Designing a minibinder against a DUF4442 domain-containing protein

Target sequence: MPPALNKFATAVSKVQSVMPTALQPWAISGMFNTMVKFAGTAGISIDEIGPQRAVVTLKNRRRVQNHIGGVHACGMALLSETATGVLLAINVPDTHLPLCKSFKLDFKRIAKGDLKAVATLTDDMLLQMTTTDKGDVTVPVTVTDEDGNEPIKAEMCWAWVLKNRGPRKEQAGQPTTAPPPPPPQQAKL

Starting binder sequence: MSEVEFIQEEIKELLAIGKKLLKKKNYKWIIDYYHILMEFSNEQIEDLKELADDDDDEEEIYEIRIEQLELIVKRIAELIKILYKMQQQ

Predicted complex (target, then binder):
Amino acid sequence: MPPALNKFATAVSKVQSVMPTALQPWAISGMFNTMVKFAGTAGISIDEIGPQRAVVTLKNRRRVQNHIGGVHACGMALLSETATGVLLAINVPDTHLPLCKSFKLDFKRIAKGDLKAVATLTDDMLLQMTTTDKGDVTVPVTVTDEDGNEPIKAEMCWAWVLKNRGPRKEQAGQPTTAPPPPPPQQAKL
Amino acid sequence: MSEVEFIQEEIKELLAIGKKLLKKKNYKWIIDYYHILMEFSNEQIEDLKELADDDDDEEEIYEIRIEQLELIVKRIAELIKILYKMQQQ
Repeated sequence: MPPALNKFATAVSKVQSVMPTALQPWAISGMFNTMVKFAGTAGISIDEIGPQRAVVTLKNRRRVQNHIGGVHACGMALLSETATGVLLAINVPDTHLPLCKSFKLDFKRIAKGDLKAVATLTDDMLLQMTTTDKGDVTVPVTVTDEDGNEPIKAEMCWAWVLKNRGPRKEQAGQPTTAPPPPPPQQAKL
Repeated sequence: MSEVEFIQEEIKELLAIGKKLLKKKNYKWIIDYYHILMEFSNEQIEDLKELADDDDDEEEIYEIRIEQLELIVKRIAELIKILYKMQQQ
């Protein structure tokens, strides 16, 4: 039985139903830009997105290049974070907020040309993020360059937390007859 | 050069690609896409308003993001108008 779609997953499904196949990466990426402007600024393309797999690319354009003409280290971080983060976005219930908890990039070799990230979720990771009130997961991601080599090793840790839906609002309408606050305590002698 | 002018040029390129790929004379699919994008942006605004109501200490941050999204919705509405005009050519 598939889980109920959240708002982001519903929007992705609607876009896929109306867009020609060849334009779906452009359309999904444009929709994601309303959530994360930085991805759009860098030219991130979400080429495939589903419940357990995302394929995301970043072209080696001048605006994302380092001083030697390769994709900047921070561009590689953004690519990895986007590929893993969209798997949280498509699965975490609307009652919860996904957050990047931490990440680490190890730079192994100079990247050649455009970069591609493939991120996946195991069945257990999917179950945890759809059924628990909080947790975290290191989402598997592989980044390859145009030569098929892995220029980085990325460890992307994502968390999810319940949005604050508690009874905080009970205090918002307190009557003016509420007791005054206690006076400040004097420091101990 | 206005941001609207840049968007118009991107739309012209996209419509040319879509026309070639789909071999169709109307662009309903791109108009439908921008309506979906507007709906999704409005859902984000609603979610942020709920968060702002629930978190008095951080309300200002949510209001800034809401204003940004309201600008996005305005721009999408302008894009839809431009697309209708381009269809009339």

All structures and outcomes here come from modelling, and none has been checked by experiment.

The first mutant is I36->M + L37->V + Q44->N, in the binder's second helix. I36 rests on the target's K14, V15 and V18, L37 on M31 and T34, and Q44 touches M35 and hydrogen-bonds to T34. The mutant underperforms the starting design in silico and is dropped. The binder shifts, and although M36 keeps its partners, the shorter V37 and N44 both lose T34, a likely cost.

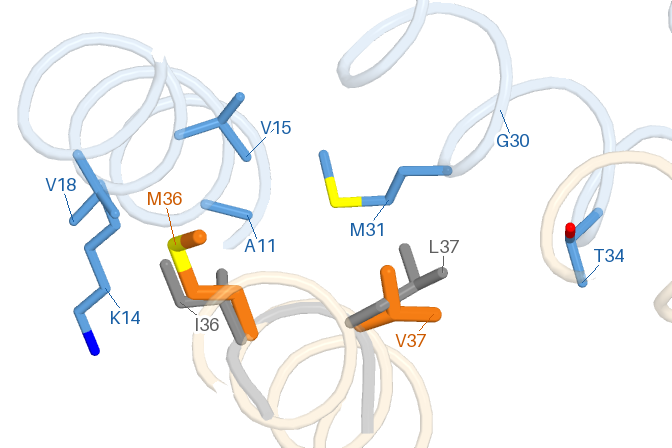
I36->M and L37->V (old side chains gray, new ones orange) beside target residues in blue, including V15, M31 and T34. The close-ups each come from a single predicted structure, whose polar contacts are dashed; the text follows the consensus of the predictions, so the two can differ.

In D32->I + Y34->H + E39->Q, D32 lies against the target's V18, Y34 grazes W26, and E39 forms a salt bridge with K14. Predicted affinity falls sharply, and the starting design remains the running best. No reliable complex emerges. Neutral glutamine cannot keep the salt bridge, but the blame cannot be assigned to one substitution.

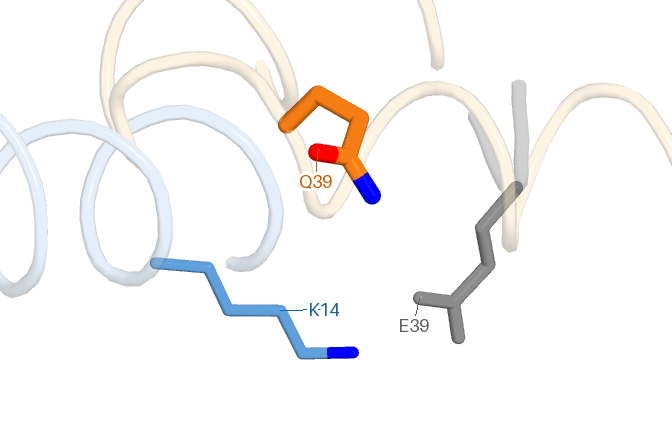
E39->Q near the target's K14, overlaid on the earlier pose.

Next comes D32->Q + E43->D + D53->E. D32 touches the target's V18 and E43 its K7, while D53 has no stable partner. Predicted binding is essentially unchanged, so nothing is kept. Q32 and D43 hold the same contacts, suggesting that both positions tolerate modest polar swaps.

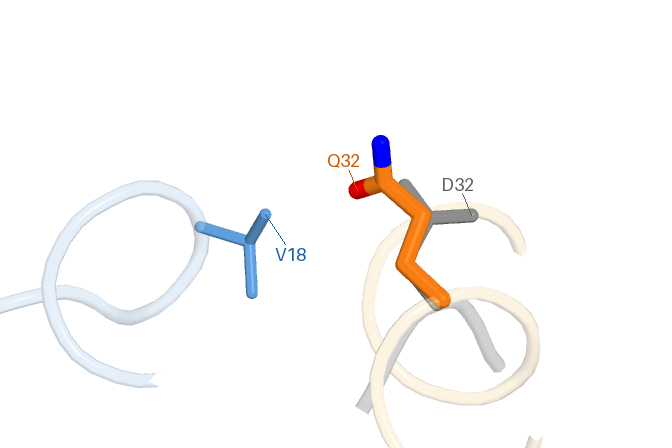
D32->Q beside the target's V18.

L14->A + G18->M + Y33->L involves the first two helices. L14 leans on the target's W26, and G18 skims L23. Y33 nestles among V15, M19, W26 and A27 and hydrogen-bonds to the backbones of A27 and M31. This mutant is predicted to bind far worse and is discarded. A14 still reaches W26 and M18 finds no partner. L33, lacking a ring and hydroxyl, loses V15 and both hydrogen bonds, plausibly loosening the binder, which shifts and loses contacts with T34.

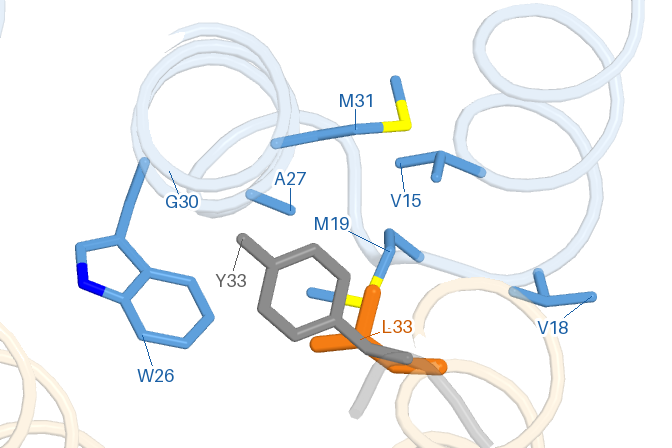
Y33->L among the target's V15, M19, W26, A27 and M31.

F40->I + E43->P + D47->E runs along the second helix. F40 sits against the target's F8, A11, M31 and M35, E43 touches K7, and D47 pairs with the charge of K7. The combination is expected to hurt badly and is set aside. The complex cannot be modelled with confidence. Isoleucine may fill the hydrophobic patch poorly, and proline, having no backbone NH, may disrupt the helix.

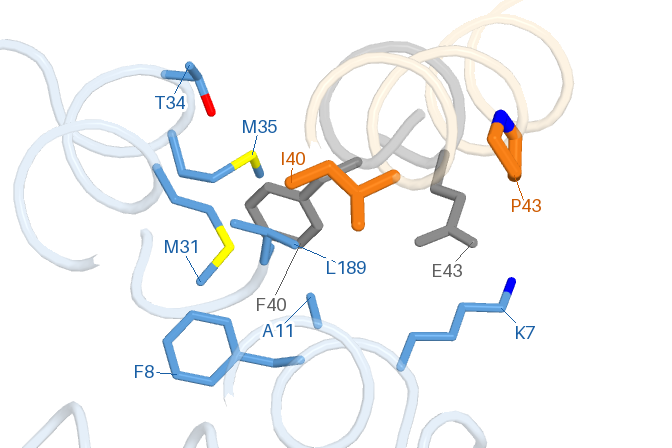
F40->I and E43->P with target residues including K7, F8, M31 and M35.

Y33->D + F40->Y + R65->Y changes both of those aromatic residues, along with R65 in the third helix, which hydrogen-bonds to the backbone of the target's T34. In silico it underperforms by a wide margin, leaving the running best in place. No dependable pose is found. Putting a charge at 33 and a hydroxyl at 40 into largely nonpolar surroundings is probably costly.

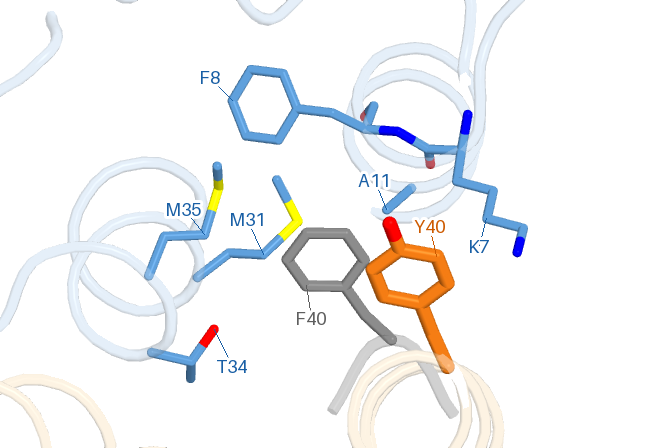
F40->Y overlaid on the earlier pose, near the target's F8, A11, M31 and M35.

In Y33->L + S41->H + D47->Y, Y33 has its pocket around the target's W26 and A27, S41 brushes T34, and D47 bridges to K7. Predicted affinity drops steeply, and the mutant is rejected. In a shifted pose, H41 meets M35 and Y47 meets K163, but the K7 bridge is gone and L33 retains only W26 and A27. Y33->L is common to two large losses, which implicates it without isolating it.

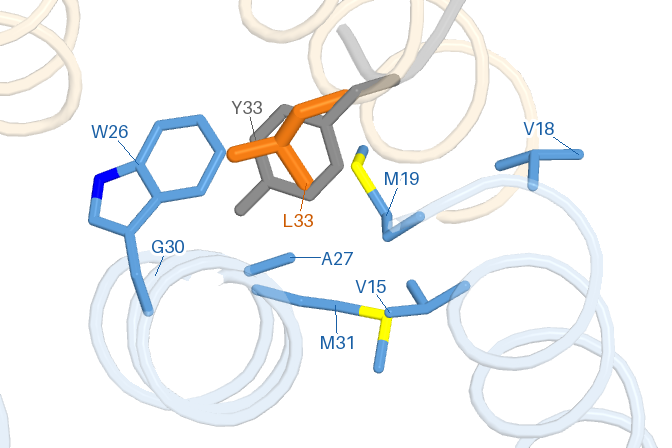
Y33->L with the target's V15, M19, W26, A27 and M31.

Now consider W29->P + L51->M + E58->Y. W29 covers the target's M19, P20 and L23, whereas L51 and the loop residue E58 make no lasting contact. The mutant outperforms the starting design in silico and becomes the running best. P29 and M51 touch the target only lightly, Y58 lies on its P183, and the binder's I17 now reaches W26. Removing the bulky tryptophan may let the helices settle differently, and proline is easily accommodated near a helix's start, though no substitution can be credited alone.

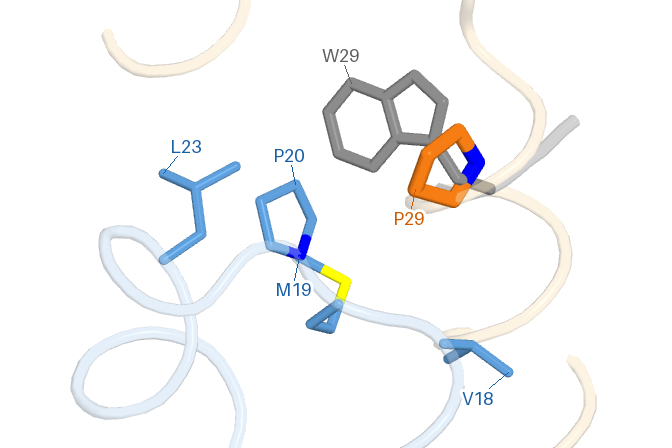
W29->P beside the target's V18, M19, P20 and L23.

On this new background comes Y34->K + Y62->Q + R65->H. Y34 lightly touches the target's W26, while Y62 rests on P184 in its proline-rich tail and R65 grazes the same residue. The mutant is predicted to bind much worse and is not kept. It yields no trustworthy pose. Such modest contacts hardly explain this, so the tyrosines may also support the binder's own fold.

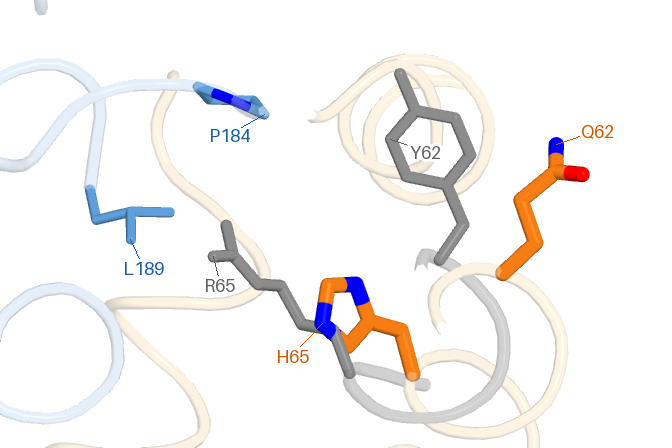
R65->H and Y62->Q near the target's P184 and L189, overlaid on the earlier pose.

In L21->D + D55->N + Y58->P, L21 contacts the target's L23, D55 skims P181, and Y58 rests on P183. The mutant is level with the running best in silico and does not replace it. D21 meets P20, N55 hydrogen-bonds to R165, and P58 has no partner. The gains and losses may offset each other.

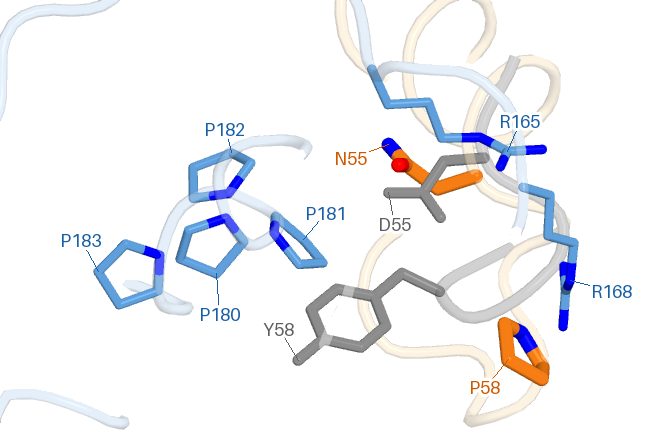
D55->N and Y58->P near the target's R165, R168 and P180 to P183.

A16->K + E43->D + Y58->N alters A16, which makes no steady contact, E43 on the target's K7, and Y58 on P183. Predicted affinity holds steady, and the running best stands. D43 keeps K7, while K16 and N58 have no stable partners. Losing Y58 again has little apparent cost, so its tail contact probably did not drive the earlier gain.

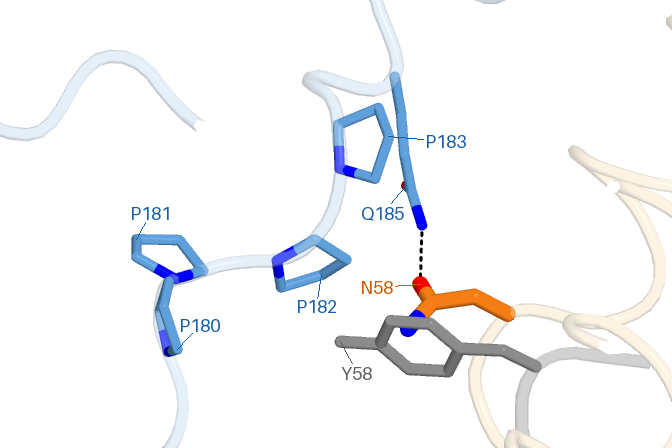
Y58->N beside the target's P180 to P183 and Q185.

D47->E + D55->Y + D57->F acts on the second helix and the loop after it. D47 bridges to the target's K7 and K163, D55 is just within reach of P181, and D57 has no partner. These substitutions are expected to hurt and are dropped. E47 keeps only K163, while Y55 and F57 lie on P181 and P180. Rings against a probably flexible tail may not repay the lost bridge and two lost negative charges.

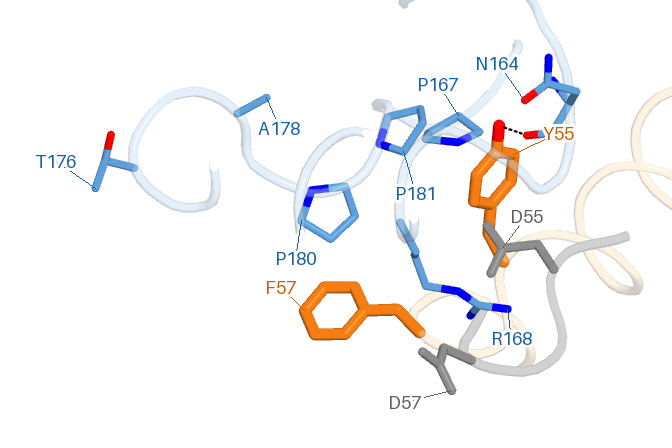
D55->Y and D57->F with target residues including R168, P180 and P181.

In A16->K + L37->H + E43->F, A16 is free of the target, L37 lies on its M31 and T34, and E43 touches K7. Predicted affinity rises, making this the running best. H37 keeps M31 and adds a hydrogen bond to T34, F43 lies along K7, and K16 remains unpaired. As the pose shifts, the binder's E3 bridges to the target's K37 and its F6 meets N33 and T34, although D47 loses K7. Histidine plausibly suits the boundary between nonpolar methionine and polar threonine, but F43 may share the credit.

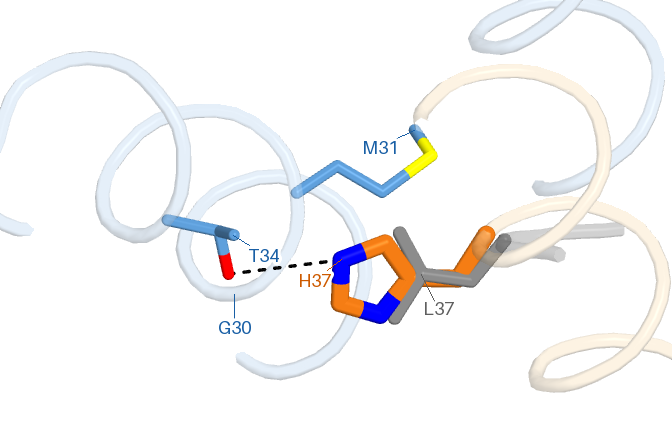
L37->H beside the target's G30, M31 and T34.

F6->L + P29->R + M51->I follows. F6 sits on the target's N33 and T34, P29 skims V18, M19 and P20, and M51 has no lasting contact. The mutant underperforms heavily in silico and is discarded. L6 only grazes K37, and I51 is unpaired. R29 touches P20 and hydrogen-bonds to the backbone of V18, but the binder moves and its Y33 no longer packs against M31. Losing the ring at 6, restoring bulk at 29, or both may unsettle the fit.

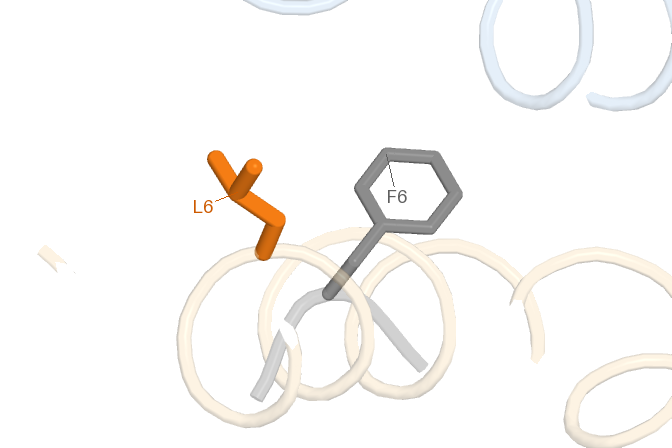
F6->L with the old binder overlaid on the new pose and no target residue close enough to draw.

In K12->E + L14->F + L79->F, only L14 contacts the target, at L23 and W26. Predicted binding barely moves, so the running best is retained. F14 keeps W26 but loses L23, and the other two remain unpaired. The larger ring appears to offer no net advantage.

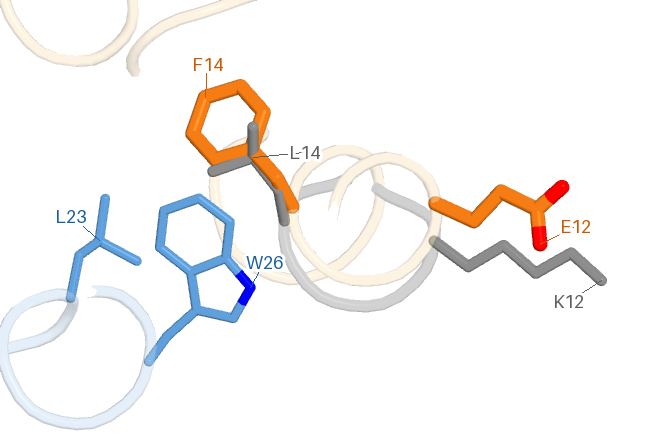
L14->F and K12->E with the target's L23 and W26.

The best design overall carries W29->P + L51->M + E58->Y and A16->K + L37->H + E43->F. It is predicted to bind far better than the start, with a confidently modelled interface.

Final binder sequence: MSEVEFIQEEIKELLKIGKKLLKKKNYKPIIDYYHIHMEFSNFQIEDLKEMADDDDDYEEIYEIRIEQLELIVKRIAELIKILYKMQQQ

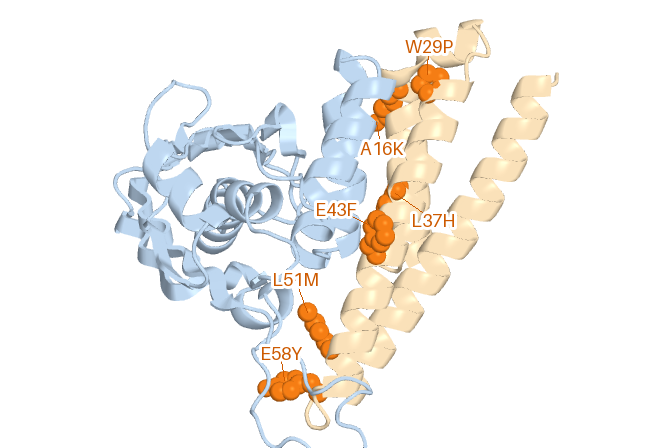
The final complex, with the target pale blue, the binder pale orange, and side chains that differ from the start as orange spheres.

The predictions favor a binder that covers the target's hydrophobic helical face with aromatic anchors: tyrosine at 33, packing among V15, M19, W26, A27 and M31 while hydrogen-bonding to the backbone, and phenylalanine at 40 against F8, A11, M31 and M35. Nonpolar binder residues at 14, 17 and 36 extend that coverage. Around it, the preferred design has histidine at 37 and phenylalanine at 6 meeting the target's T34, phenylalanine at 43 along K7, and compact proline at 29. Acidic binder residues at 3, 39, 47 and 50 pair with the target's K37, K14, K163 and R165, respectively.

Because substitutions came in groups, these preferences are inferences. The predictions argue against replacing the aromatics at 33 and 40, placing proline in mid-helix, or disturbing Y34, and they show little reward for trading salt bridges for contacts with the target's proline-rich tail.